# Substitutions in a minibinder against Escherichia coli YecM

A helical aspartate marked the target site on the Escherichia coli protein YecM, placing a negative charge beside a patch of leucines and a nearby strand. An 89-residue minibinder was varied against this surface. All structures and binding effects were computed from modelled interfaces, and none was measured.

Target sequence: MANWQSIDELQDIASDLPRFIHALDELSRRLGLNITPLTADHISLRCHQNATAERWRRGFEQCGELLSENMINGRPICLFKLHEPVQVAHWQFSIVELPWPGEKRYPHEGWEHIEIVLPGDPETLNARALALLSDEGLSLPGISVKTSSPKGEHERLPNPTLAVTDGKTTIKFHPWSIEEIVASEQSA

Starting binder sequence: MSNEEEAKRWYEKNLNKVGDDPKFQKELLRVRAAKKLERAIARGASEFEIEALRRIIAYIDAGDYDGIVEELAKALEDPEFKKEFFKGE

Below, residues numbered above 100 belong to the target and all others to the binder. Initially, the binder's second helix set Phe24, Leu28 and Val31 against Leu130, and Arg32 and Arg39 against Asp135. Each candidate was built from and compared with the parent, the best design so far.

1. E89Y replaced the binder's terminal glutamate, which hydrogen-bonded to Ser139 and lay near the like-charged Asp135. No effect on affinity was expected, and the parent was kept. Tyr89 rested against Ser139, so relief of repulsion may have offset the lost hydrogen bond.

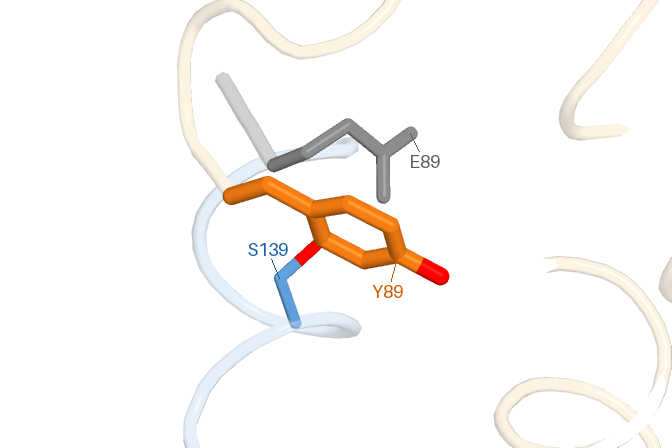
E89Y is shown near Ser139, with the old side chain gray, the new one orange and target residues blue. Each close-up shows one of several predicted models, with close polar atoms joined by dashes; the text follows the consensus of the predictions, so the two can differ.

2. E27S shortened a helix 2 residue that hydrogen-bonded to Asn126. For this binder, the substitution was predicted to hinder binding severely, and it was dropped. No reliable bound structure emerged. Serine was possibly too short to reach Asn126.

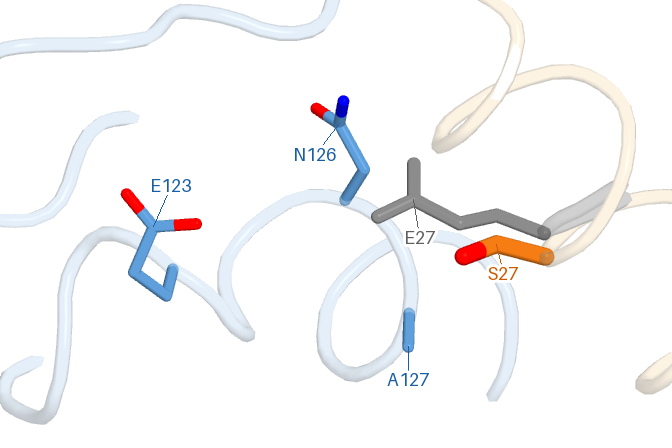
E27S is shown with target Glu123, Asn126 and Ala127.

3. K17R, V31D and A33L were combined. Lys17 in helix 1 hydrogen-bonded to the backbone of Leu138, Leu140, Ile143 and Val145; Val31 touched Ala127 and Leu130; and Ala33 had no stable contact. Once these were introduced, the modelled binder became neither tighter nor weaker, and the parent stayed. Arg17 kept those bonds except the main-chain link to Val145, and Asp31 still touched Leu130, which may explain the tolerance.

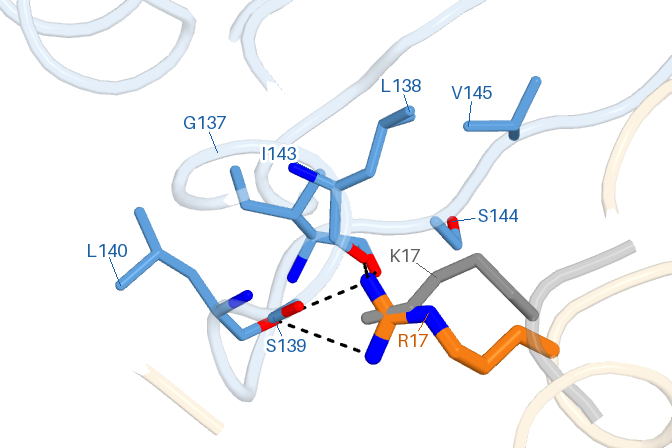
K17R is shown with target Leu138, Leu140 and Ile143.

4. K36Y placed an aromatic ring in helix 2, where lysine had only grazed Asp135. The prediction amounted to a large loss for binding, and the candidate was discarded. Its placement on the target was uncertain. Positive charge near Asp135 may have mattered even without close contact.

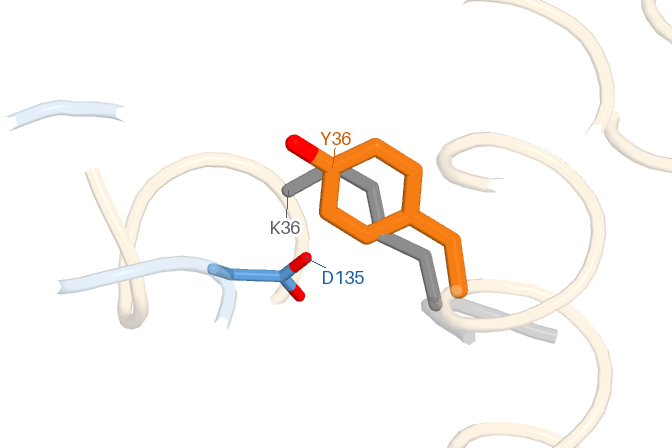
K36Y is shown with target Asp135.

5. V31L and K35I altered helix 2, where Val31 touched Ala127 and Leu130, and Lys35 hydrogen-bonded to the backbone of Ala131 and Leu133. The predicted effect on affinity was strongly detrimental, and neither was kept. The complex could not be modelled confidently. Isoleucine's side chain cannot donate hydrogen bonds, a plausible cause, although the substitutions were not separated.

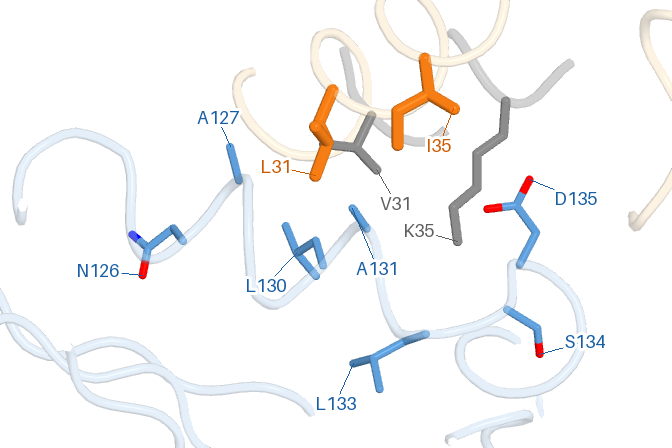
V31L and K35I are shown with target Leu130, Ala131 and Leu133.

6. K13N and K36H replaced a helix 1 lysine resting on Ser139 and the lysine skirting Asp135. The pair was predicted to hinder binding and was rejected. Asn13 lost steady contact, His36 stayed marginal, and the bonds from Arg32 and Lys35 to the backbone of Asp135 and Ala131, respectively, disappeared. Reduced positive charge may have contributed.

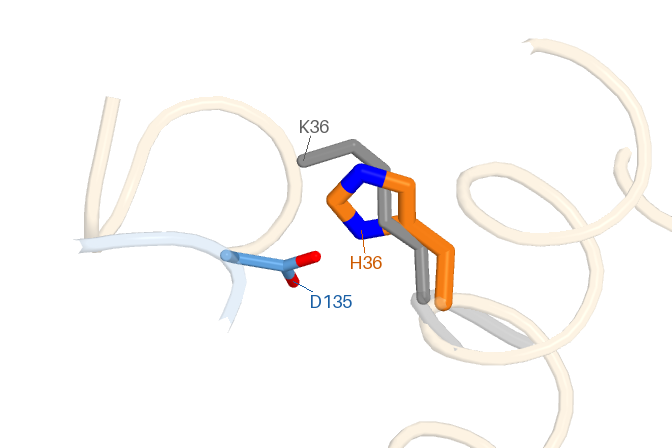
K36H is shown with target Asp135.

7. K13N was next paired with V31W, changing residues that touched Ser139 and the Ala127–Leu130 patch, respectively. With both introduced, computed binding was about the same, and the parent stayed. Asn13 again lost contact, while Trp31 hydrogen-bonded to the Leu130 backbone and spread across to Asp135 and Leu138. Either the Lys13 contact was dispensable or tryptophan compensated for it.

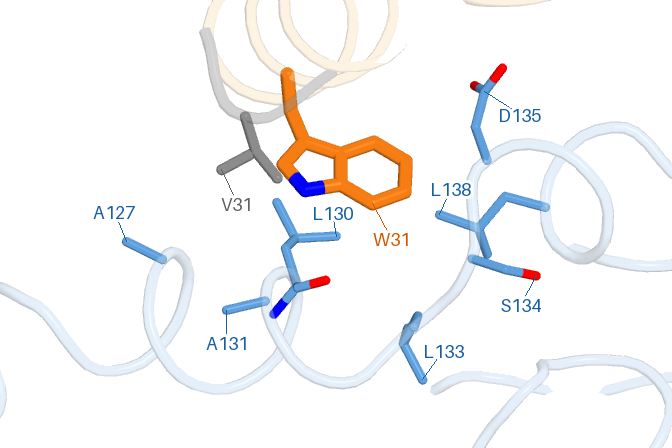
V31W is shown with target Leu130, Asp135 and Leu138.

8. K17Y and L28I changed the lysine bonded to the backbone around Leu140 and a leucine lying against Leu130. Together they represented a large predicted loss and were dropped. No dependable binding geometry was found. Tyrosine may have fitted poorly among the backbone carbonyls, or β-branched isoleucine may have disturbed helix 2.

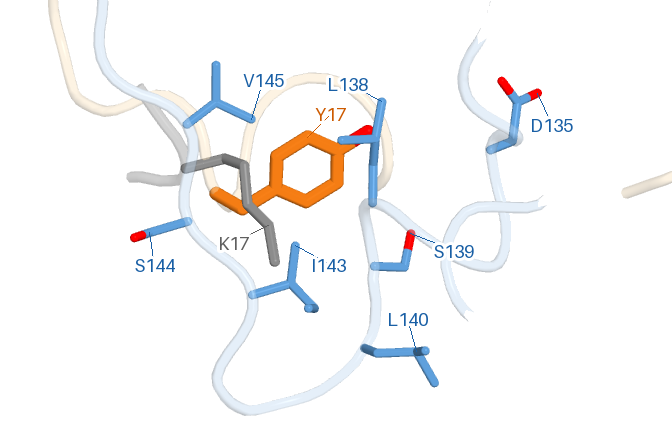
K17Y is shown with target Leu138, Leu140 and Ile143.

9. K13T, K23N and K35A removed lysines that respectively touched Ser139, formed a salt bridge with Glu123, and bonded to the Ala131 and Leu133 backbone. The expected effect on affinity was detrimental, and the parent was retained. The bound arrangement was unresolved, so lost charge and hydrogen bonding remained only a likely explanation.

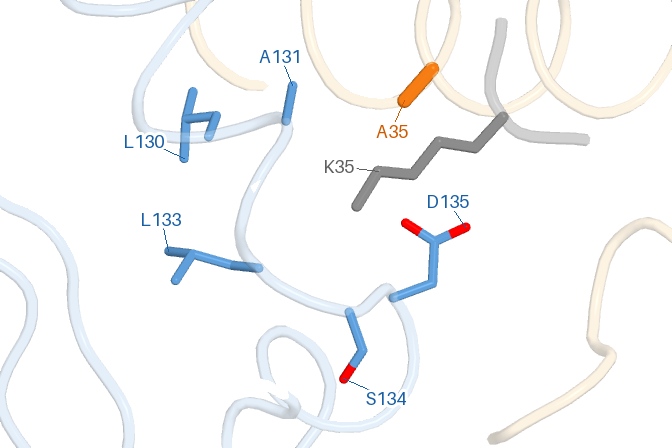
K35A is shown with target Ala131 and Leu133.

10. N14S changed a helix 1 residue without steady target contact, and F24L replaced a ring lying among Asn126, Leu130, Val145, Lys146, Thr147 and Leu162. For this binder, the pair was predicted to help binding greatly, and the candidate became the parent. Leu24 kept all those neighbours except Leu130, while Ser14 stayed off the target. Binder Asp21 gained a hydrogen bond to Thr147, although Lys17 and Arg32 lost backbone bonds. The smaller hydrophobic side chain may have seated better against the strand, but neither substitution was tested alone.

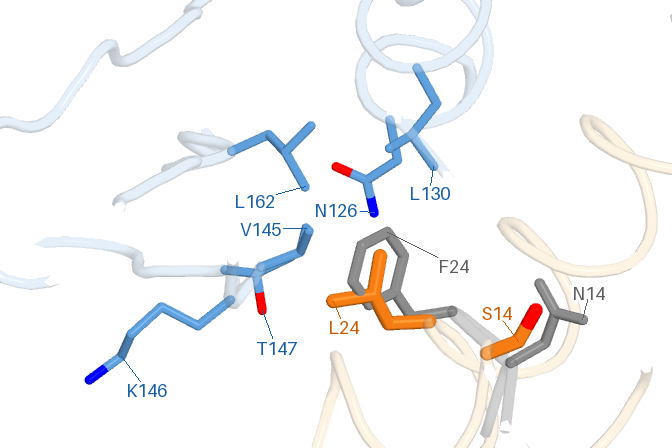
F24L and N14S are shown with target Asn126, Val145, Thr147 and Leu162.

11. Y11F in helix 1, A62K in helix 3 and D64N in a loop changed positions lacking stable target contacts. Once they were introduced, the binder became tighter in the prediction, and all were carried forward. None of the new residues engaged the target, but Arg32 and Lys35 made added contact with Asp135 as some other contacts lapsed. Greater net positive charge may have suited this acidic patch.

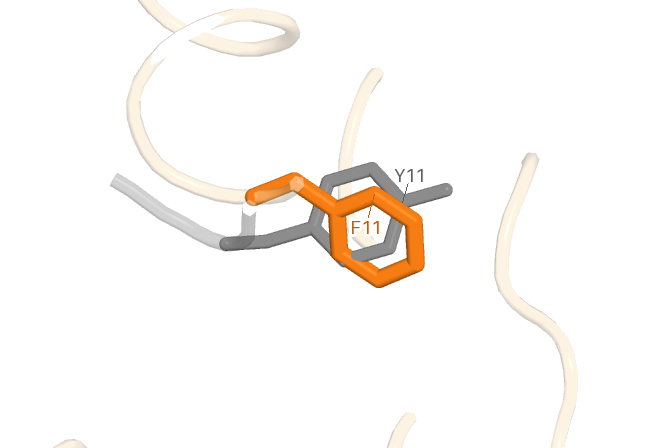
Y11F is shown, with no target residue close enough to draw.

12. N16E put an acid at a helix 1 position with no lasting target contact. It counted as a slight predicted gain and was adopted. Glu16 also stayed clear of the target, while Glu89 settled against Ser139. The contacts did not clearly explain the gain.

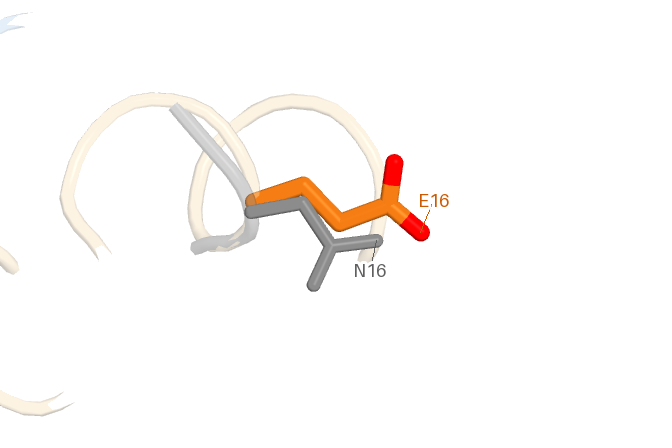
N16E is shown, with no target residue within drawing range.

13. S14T and D66E altered noncontacting positions in helices 1 and 4, and G88Y replaced a tail glycine that brushed Glu136 and Ser139. No effect on affinity was expected, and the parent stayed. Tyr88 lay against Glu136 and bonded to Ser139 through its own backbone, but the Arg39–Glu136 salt bridge was lost, perhaps an even exchange.

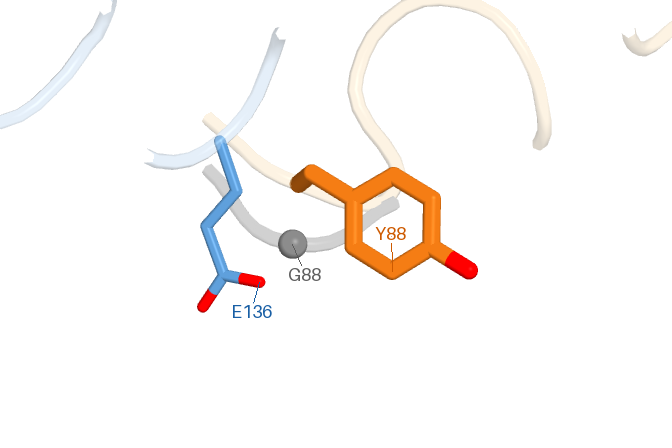
G88Y is shown with target Glu136.

14. R32Y and R39K replaced helix 2 arginines paired with Asp135; Arg32 also touched Leu138 and Ser139, and Arg39 also paired with Glu136. The substitutions were predicted to hinder binding and were rejected. Tyr32 touched only Leu138, and Lys39 bridged only to Asp135. Poorer charge pairing was the likely cost.

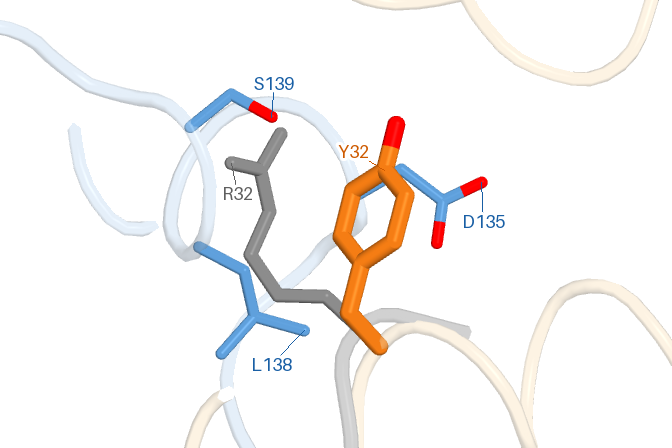
R32Y is shown with target Asp135, Leu138 and Ser139.

15. V18L, R32N and K36Y changed a helix 1 valine that grazed Val145 and basic residues that both formed salt bridges with Asp135 in this parent. With these introduced, the binder was predicted to be much weaker, and the parent was kept. No trustworthy complex resulted. Lost charge near Asp135 was a plausible cause, consistent with K36Y alone in candidate 4.

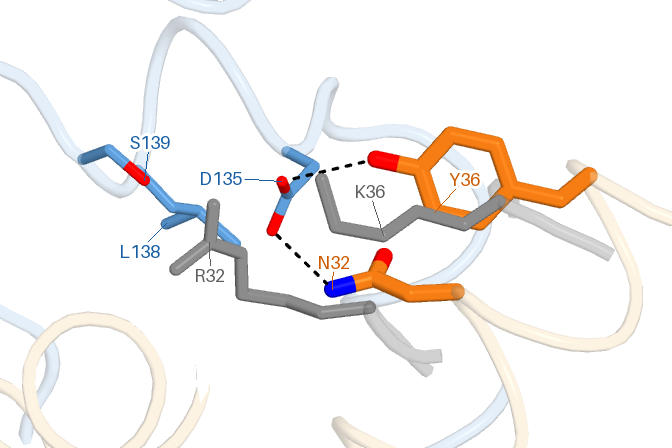
R32N and K36Y are shown with target Asp135, Leu138 and Ser139.

16. E27T and V31F replaced the glutamate bonded to Asn126 and the valine against Leu130. The computed result was a large loss for binding, and both were dropped. Thr27 touched Asn126 and Ala127 without a hydrogen bond, Phe31 reached Leu130, Ser134 and Leu138, and Leu24 left Thr147 and Leu162. Candidates 2 and 7 suggested that losing Glu27 mattered more than adding bulk at position 31.

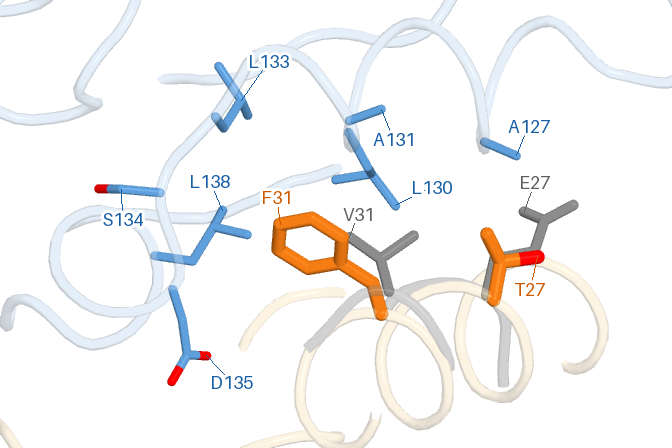
V31F and E27T are shown with target Ala127, Leu130 and Leu138.

17. K35T shortened the lysine that bonded to the Ala131 and Leu133 backbone and lay along Ser134 and Asp135. The predicted effect on affinity was detrimental, and the parent was retained. Thr35 scarcely reached Asp135, and the Arg39–Asp135 salt bridge disappeared. Lysine's long reach probably let it satisfy carbonyls at the end of the target helix.

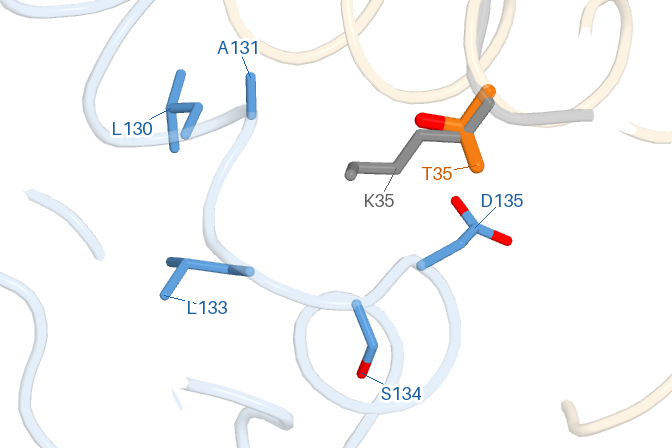
K35T is shown with target Ala131, Leu133 and Asp135.

18. L28F, K35R and G88Y changed the leucine against Leu130 and Leu138, the same backbone-bonding lysine, and the glycine near Glu136. The combination was expected to hinder binding and was not kept. Phe28 retained its neighbours, Arg35 kept the backbone bonds and added an Asp135 salt bridge, and Tyr88 touched Glu136. Leu24, however, lost Asn126 and Leu162, suggesting that the added bulk shifted helix 2.

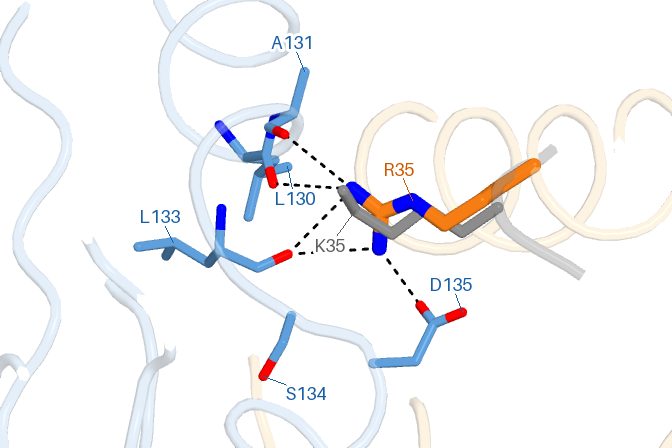
K35R is shown with target Leu130, Ala131, Leu133 and Asp135.

19. K17L, E27Y and R32F replaced residues that bonded to the Leu140 backbone, Asn126 and Asp135, respectively. Once they were introduced, predicted binding became far weaker, and the candidate was discarded. Its position on the target could not be established. Removing polar anchors across the interface was the probable cause.

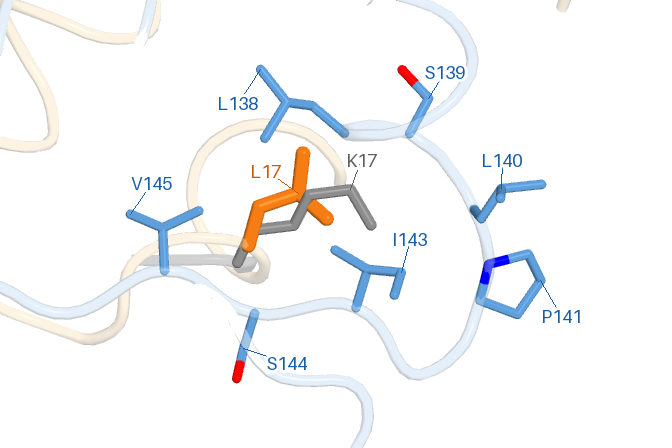
K17L is shown with target Leu138, Leu140 and Val145.

The best design overall was candidate 12, carrying Y11F, N14S, N16E, F24L, A62K and D64N. Its interface was modelled with confidence, and it was predicted to bind far better than the starting design.

Final binder sequence: MSNEEEAKRWFEKSLEKVGDDPKLQKELLRVRAAKKLERAIARGASEFEIEALRRIIAYIDKGNYDGIVEELAKALEDPEFKKEFFKGE

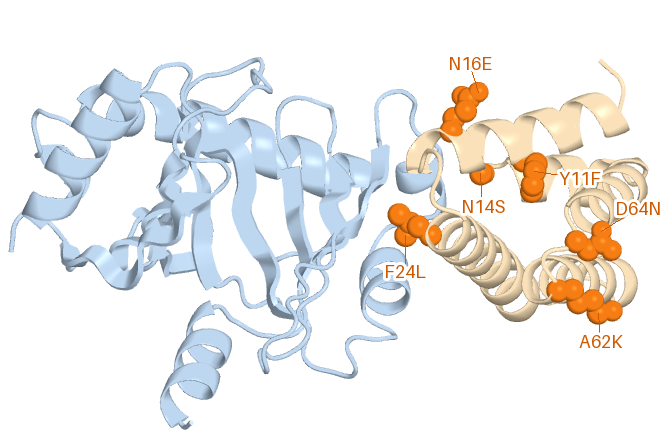
The final complex is shown with the target pale blue, the binder pale orange and side chains that differ from the start as orange spheres.

The predictions favored an interface carried mainly by helix 2, with moderately sized hydrophobic side chains: Leu24 against Val145, Thr147 and Leu162, and Leu28 against Leu130 and Leu138. Position 31 appeared more permissive. Long polar side chains were preferred around this core, with Glu27 reaching Asn126, Lys35 bonding to the Ala131 and Leu133 backbone, and lysine or arginine at position 17 meeting the backbone near Leu140. Arg32, Lys36 and Arg39 supplied positive charge for the Asp135–Glu136 patch. The predictions argued against shortening Glu27 or Lys35, removing positive charge near Asp135, and trading polar anchors for hydrophobic residues. More tentatively, they disfavored added bulk that loosened the packing of Leu24.